# Shaping a minibinder against a diatom glutaredoxin domain

A histidine, set in a loop just after a glycine and a cysteine, is the landmark of this site on a glutaredoxin domain-containing protein from Bacillariophyta. Nearby lie a methionine and a cluster of arginines. What should an 87-residue minibinder offer such a surface? All the structures and binding effects that follow are computed, and none is measured.

The target sequence is: MSEAKKLIVLVSNGCHDRTQSSNQEKAQSWFLSRKVPMIIVDGMDANQREKRNELFEISGIRGNYPQFFFEDKEGSISFFGSFEKIEQLNETSGLPAEVLAQHPEIETWEKVFGSVVESFE

The starting binder is: QNDSDYTQLIYDFPDIEKGIYAEVTAFIDKNGKVVRFKLKIIGTDYVIEFSPSELDDFYLSGGLSEKSLRKLRRILKREYRRLKRLQ

The two are predicted to dock like this:
Amino acid sequence: MSEAKKLIVLVSNGCHDRTQSSNQEKAQSWFLSRKVPMIIVDGMDANQREKRNELFEISGIRGNYPQFFFEDKEGSISFFGSFEKIEQLNETSGLPAEVLAQHPEIETWEKVFGSVVESFE
Amino acid sequence: QNDSDYTQLIYDFPDIEKGIYAEVTAFIDKNGKVVRFKLKIIGTDYVIEFSPSELDDFYLSGGLSEKSLRKLRRILKREYRRLKRLQ
Repeated sequence: MSEAKKLIVLVSNGCHDRTQSSNQEKAQSWFLSRKVPMIIVDGMDANQREKRNELFEISGIRGNYPQFFFEDKEGSISFFGSFEKIEQLNETSGLPAEVLAQHPEIETWEKVFGSVVESFE
Repeated sequence: QNDSDYTQLIYDFPDIEKGIYAEVTAFIDKNGKVVRFKLKIIGTDYVIEFSPSELDDFYLSGGLSEKSLRKLRRILKREYRRLKRLQ
């Protein structure tokens, strides 16, 4: 069982790269359809510039959207991955249960996002 | 005037030219009017500021090819028109 955590999604509505724009739309759609709550940080909003820069420092990746982070109850933020990581988890969510039971090393959507909450109690 | 007096929107161009990342900030006054743009090439000292009246002819010496600069002008004119419709 995993401790509760928040999902931070770094995007930019001002990003002029077709692949990145498509990727951030896809990822948000997958989270919404599975009812995983997201804290959106939008790099287009200069009021969030300081938060955006903090996230870039944590990931070591500047300007490659989207990026995904977890925040724990203590407010500590860790980098989880870029779009490719989310895409991999989305694909493995369709594997049969017996396959997953035989391969516990496979990281699954539920194992990763099942403890994500909108707010801490 | 102080930059904090404006609403700012940040546009990212991660590959405006191969290996070149441009960032453009639009500055919007309290009436919703865009008054200024700031173009920066990330990782360099190339920075310019210009007004919406200069969208057809702003120039950045040595920071971008002419083809890339024309592309940037075209995209920023489109974004400027979108912002004007919202004011």

The binder's first strand runs along the site, with I10 hydrogen bonding backbone to backbone with target M44, and D12 doing likewise with target G14 and H16. From the second strand, E23 reaches target R49, R52 and R62. Every change is made in the binder, and each variant is compared with the working design, the best one so far.

## D to L at position 12

What happens with D to L at position 12? Predicted affinity is far lower, and the binder cannot be placed reliably. Besides its backbone bonds, D12 hydrogen bonds to target Y65. Leucine is similar in size but nonpolar, which suggests that this spot needs the carboxylate.

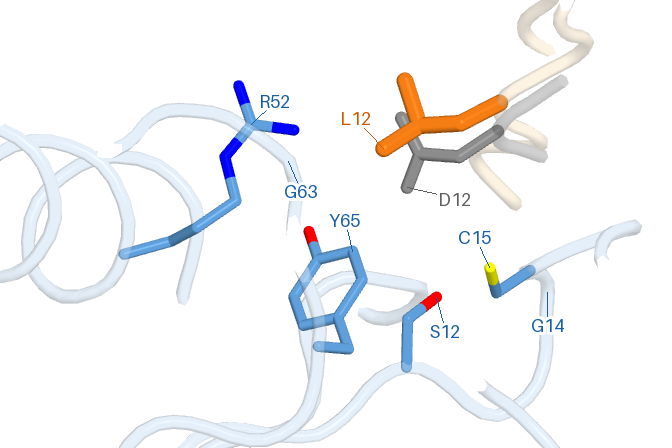
D to L at position 12, laid onto the earlier pose near target G14, R52 and Y65, with the old side chain gray, the new one orange and target residues blue. Each close-up shows one of several predicted models, with close polar atoms joined by dashes; a bond that most other predictions lack is treated as absent in the text.

## Y to F at position 21

Does Y to F at position 21, on the second strand, matter? It is predicted to be harmful. The ring stays against target G63 and now also meets R62, but binder E23 and I42 lose their hold on that arginine. The missing hydroxyl may help organize this polar corner.

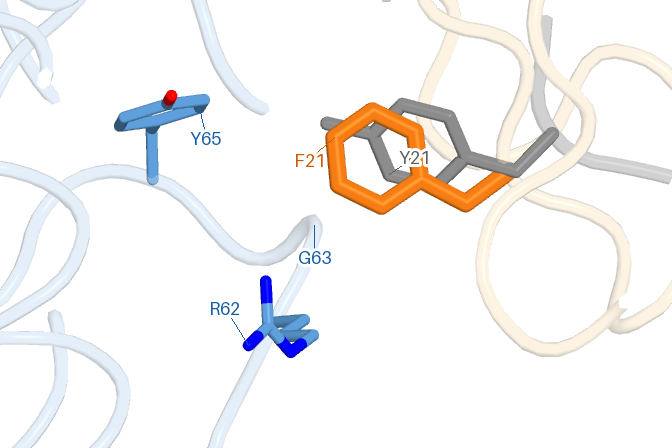
Y to F at position 21, beside target R62, G63 and Y65.

## L to Y at position 9

How does L to Y at position 9 fare? The modelled interface improves, and this variant becomes the working design. Both first-strand side chains rest on target M44, so no new partner explains the gain. Aromatic rings often pair well with methionine sulfur, and tyrosine may cover it better.

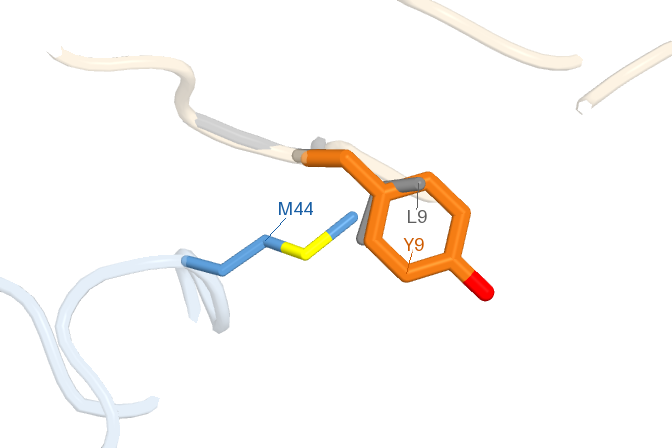
L to Y at position 9, beside target M44.

## I to N at position 10

What about I to N at position 10, next along the strand? It underperforms in silico. The backbone bond to target M44 survives, but the side chain trades its contacts with M44, A46 and R49 for one with R52. A small amide probably fills this greasy niche poorly.

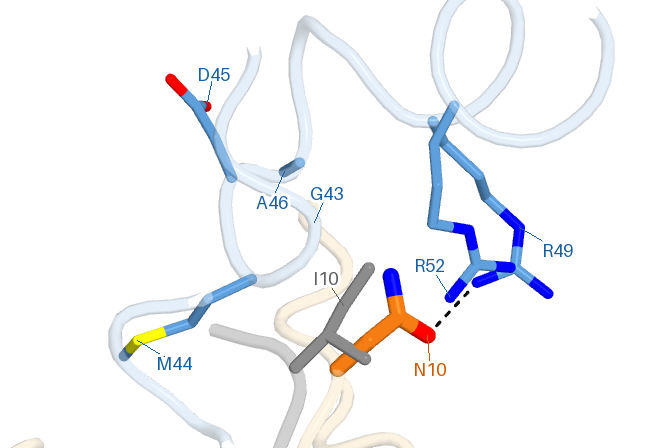
I to N at position 10, among target M44, A46, R49 and R52.

## I to L at position 10 and D to T at position 12

Suppose I to L at position 10 comes with D to T at position 12? The variant is expected to be a much weaker binder. L10 keeps the isoleucine's partners. T12 keeps the backbone bonds but lacks the hydrogen bond to target Y65, and binder E23 lets go of target R62. Losing the acid is a plausible cause, though neither change is tested alone.

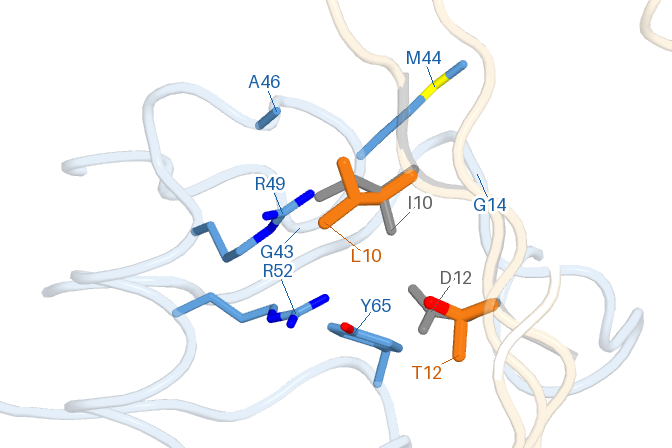
I to L at position 10 and D to T at position 12, near target G14, M44, R49 and Y65.

## Q to M at position 8 and I to Q at position 42

What follows from Q to M at position 8 with I to Q at position 42? The modelled interface deteriorates. On the first strand, M8 touches target A46 as glutamine does. In a loop, Q42 replaces a nonpolar contact with target R62 by a hydrogen bond, while binder E23 loses its salt bridge there. That may be a poor exchange, but the two changes cannot be separated.

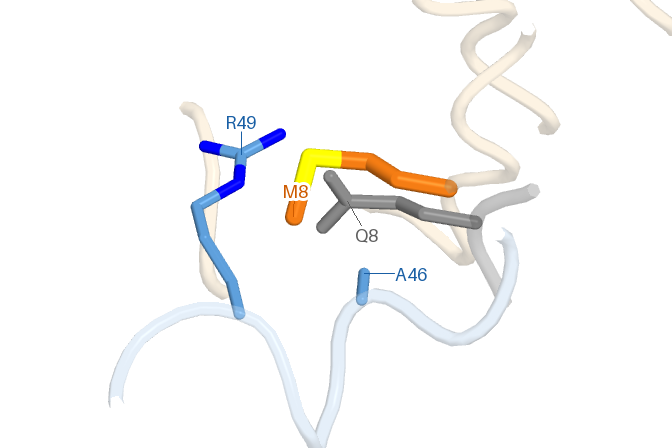
Q to M at position 8, near target A46 and R49.

## D to F at position 12

Can the site take D to F at position 12? The change is predicted to be very harmful, and no dependable binding arrangement emerges. Phenylalanine cannot reproduce the hydrogen bond to target Y65, and its bulk may also crowd the G14 loop.

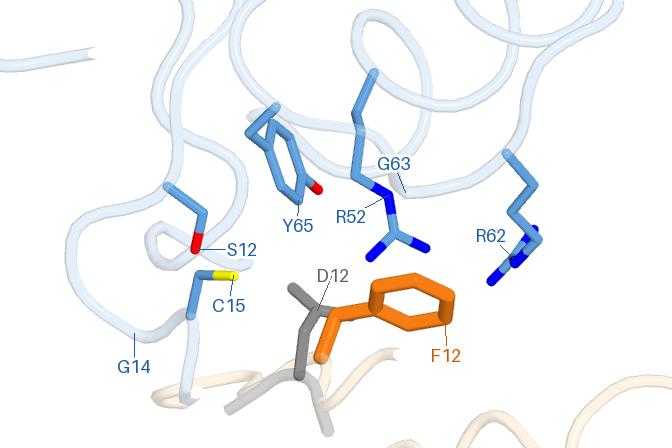
D to F at position 12, laid onto the earlier pose near target G14, R52 and Y65.

## E to F at position 23

Where does E to F at position 23 lead? To much lower predicted affinity. Glutamate forms salt bridges with target R49, R52 and R62, whereas phenylalanine only grazes R62. Rings can stack on arginines, but this cluster appears to want a countercharge.

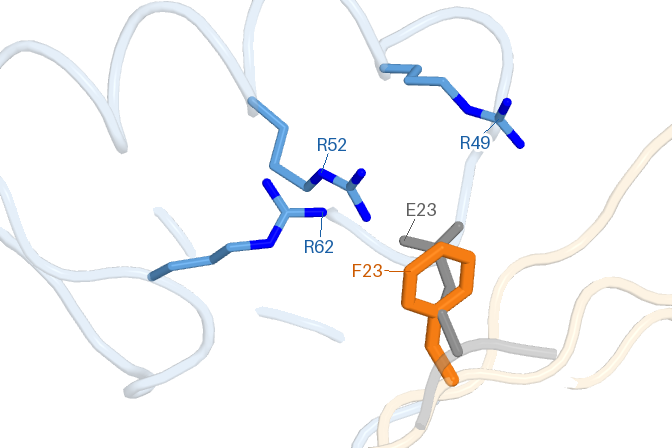
E to F at position 23, facing target R49, R52 and R62.

## Y to K at position 11 and E to N at position 79

How about Y to K at position 11 together with E to N at position 79? The pair underperforms badly in silico, leaving the binder's placement uncertain. In the working design, Y11 lies against target G14, H16 and M44, and E79, on the helix, hydrogen bonds to H16. Losing the ring's broad surface could be costly, although either change may contribute.

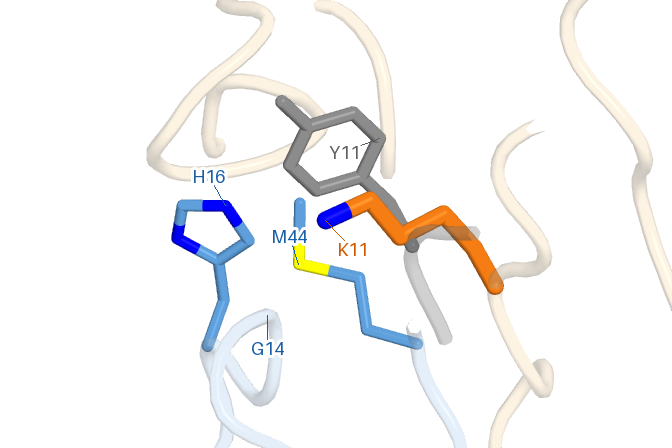
Y to K at position 11, near target G14, H16 and M44.

## Y to L at position 9 and P to N at position 14

What comes of Y to L at position 9 with P to N at position 14? A far weaker binder is expected, with no trustworthy model of the complex. The first change undoes the earlier gain at target M44. The second removes a proline that touches target C15 and D17 and may stiffen the strand's end. Leucine at 9 still allows the starting design to dock, so the proline's loss probably matters too.

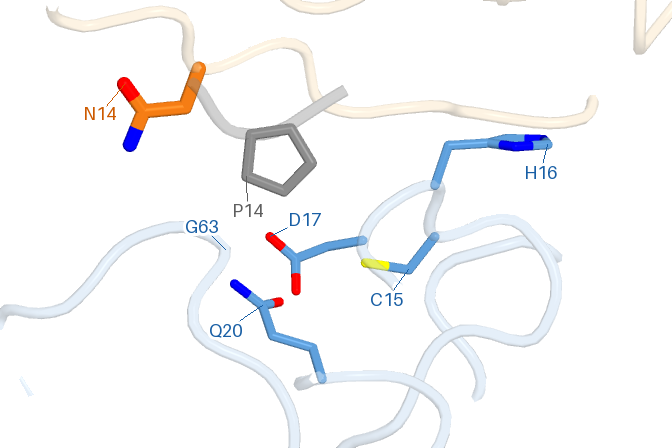
P to N at position 14, laid onto the earlier pose near target C15, H16 and D17.

## E to R at position 79

Is the charge reversal E to R at position 79 felt? It is predicted to be harmless but no real gain, so the working design stands. Arginine stays against target H16 and hydrogen bonds to the C15 backbone instead. Binder D12 gives up its backbone pairing with G14 and H16 while gaining a salt bridge to target R52, and these shifts may cancel.

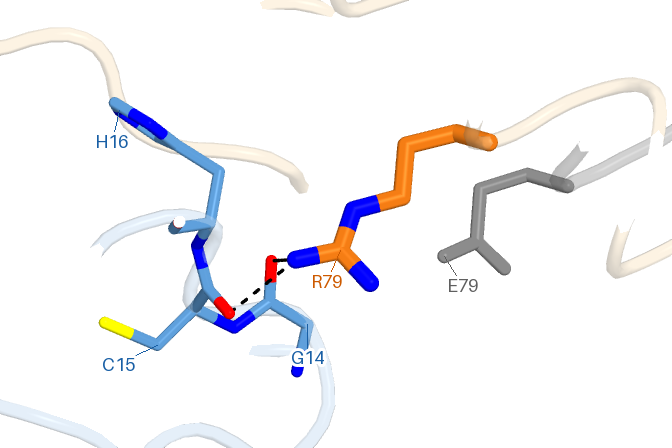
E to R at position 79, beside target G14, C15 and H16.

## Q to V at position 8 and Y to L at position 9

And Q to V at position 8 with Y to L at position 9? Predicted affinity falls sharply. V8 still meets target A46 and L9 still meets M44, so the contacts explain little. Giving up the tyrosine likely accounts for part of the drop, while the valine's share is unknown.

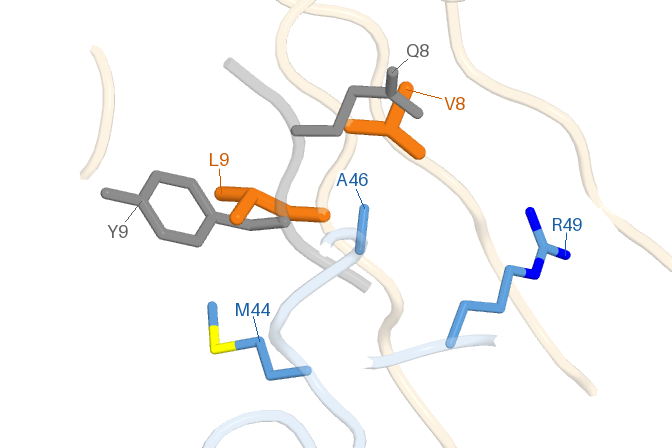
Q to V at position 8 and Y to L at position 9, near target M44, A46 and R49.

## Y to R at position 21

What does Y to R at position 21 do? The modelled interface deteriorates so much that no pose can be trusted. A ring lying on target G63 gives way to a positive charge near R62, where repulsion is plausible. Both replacements tried here lose tyrosine's combination of ring and hydroxyl.

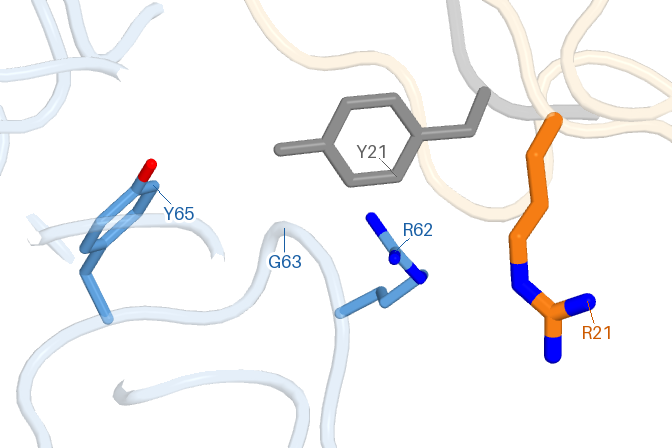
Y to R at position 21, near target R62, G63 and Y65.

## L to V at position 60 and S to A at position 68

What is the effect of L to V at position 60, in a loop, with S to A at position 68, in the helix? The variant outperforms in silico and becomes the working design. Neither position touches the target steadily, before or after, so the effect is presumably indirect and belongs to the pair. Alanine favors helices, and the fold may settle differently. Binder I10 and D12 now reach target R52, the latter through a salt bridge. D12 loses its backbone pairing with the G14 loop but has a hydrogen bond to H16.

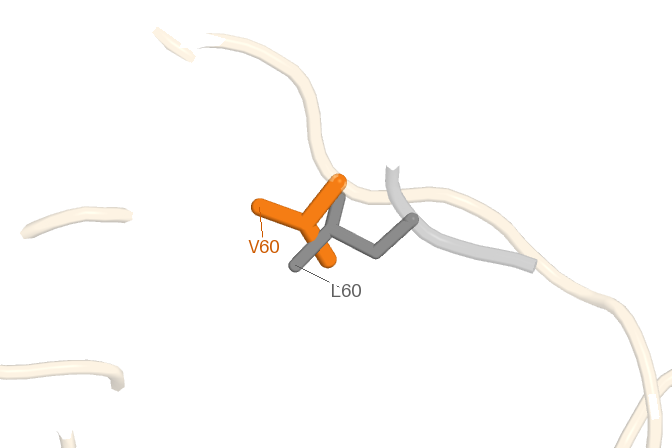
L to V at position 60, with no target residue close enough to be drawn.

## D to E at position 12

How does D to E at position 12 compare? It is predicted to be about neutral and is not carried forward. Glutamate keeps the salt bridge to target R52 and the hydrogen bond to Y65, and backbone pairing with G14 and H16 returns. The extra length seems tolerable when the charge stays.

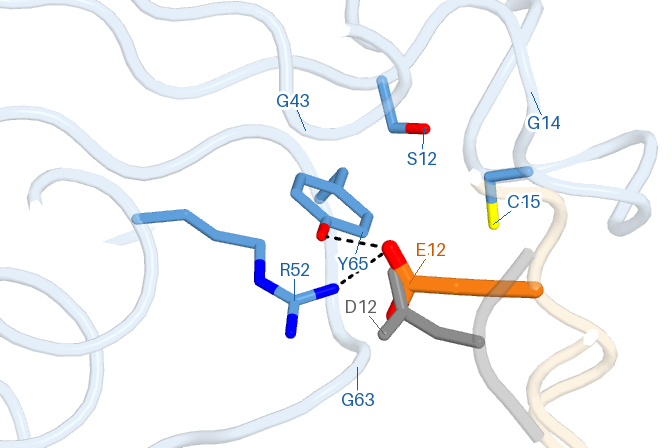
D to E at position 12, near target G14, R52 and Y65.

## D to L at position 12, in the new background

What does D to L at position 12 do in this working design? Predicted affinity is again far lower. The binder adopts a different pose, with L12 against target Q28, M38 and I40 rather than R52 and Y65. These new contacts evidently do not make up for the lost polar ones.

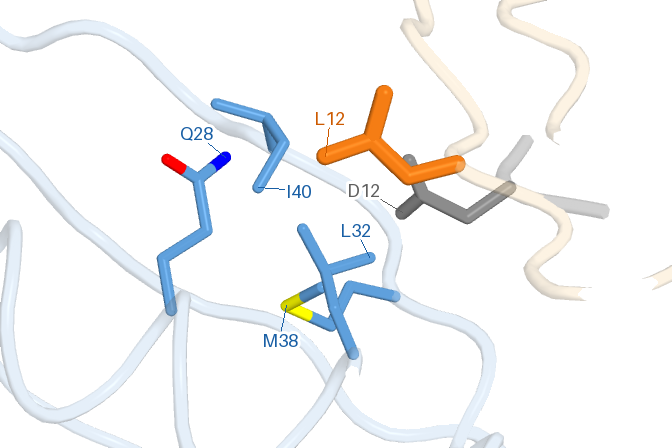
D to L at position 12, with the old binder laid onto the new pose near target Q28, M38 and I40.

## D to N at position 12

And what of D to N at position 12? A much weaker binder is expected, and its position on the target is unresolved. Asparagine retains aspartate's shape and can hydrogen bond, but cannot form the salt bridge to target R52. This points to charge as the key property here.

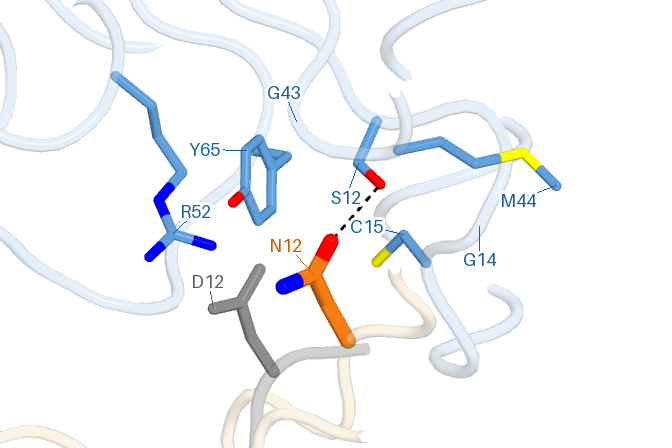
D to N at position 12, near target G14, R52 and Y65.

## What this target wants

The best design carries L to Y at position 9, L to V at position 60 and S to A at position 68. It far outperforms the start in silico, and its interface is modelled with confidence.

Its sequence is: QNDSDYTQYIYDFPDIEKGIYAEVTAFIDKNGKVVRFKLKIIGTDYVIEFSPSELDDFYVSGGLSEKALRKLRRILKREYRRLKRLQ

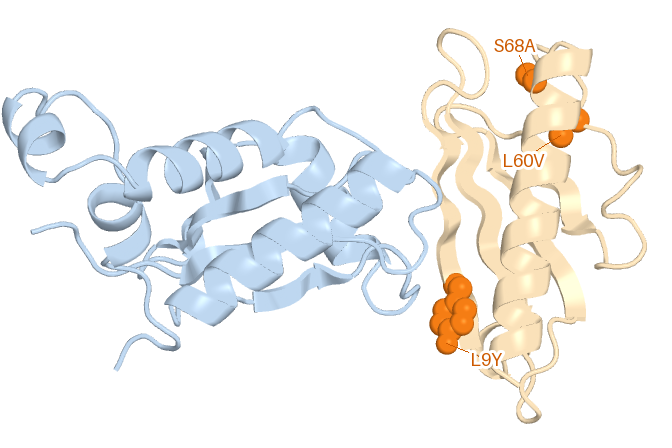
The final complex, with the target pale blue, the binder pale orange and the side chains that differ from the start as orange spheres.

The predictions favor a binder strand that pairs with the target's backbone at M44 and A46, with tyrosine at position 9 over M44 and a branched nonpolar residue at 10. They favor acids facing the arginines: aspartate or glutamate at 12 for target R52 and Y65, and glutamate at 23 for R49 and R52. Tyrosine is preferred at 21, beside target R62. Binder Q8, Y11, P14 and I42 seem worth keeping, though they are only changed in pairs, while position 79 accepts either glutamate or arginine.

The things to avoid, by these predictions, are an uncharged residue at 12, a ring in place of the acid at 23, a positive charge at 21 and a small polar side chain at 10.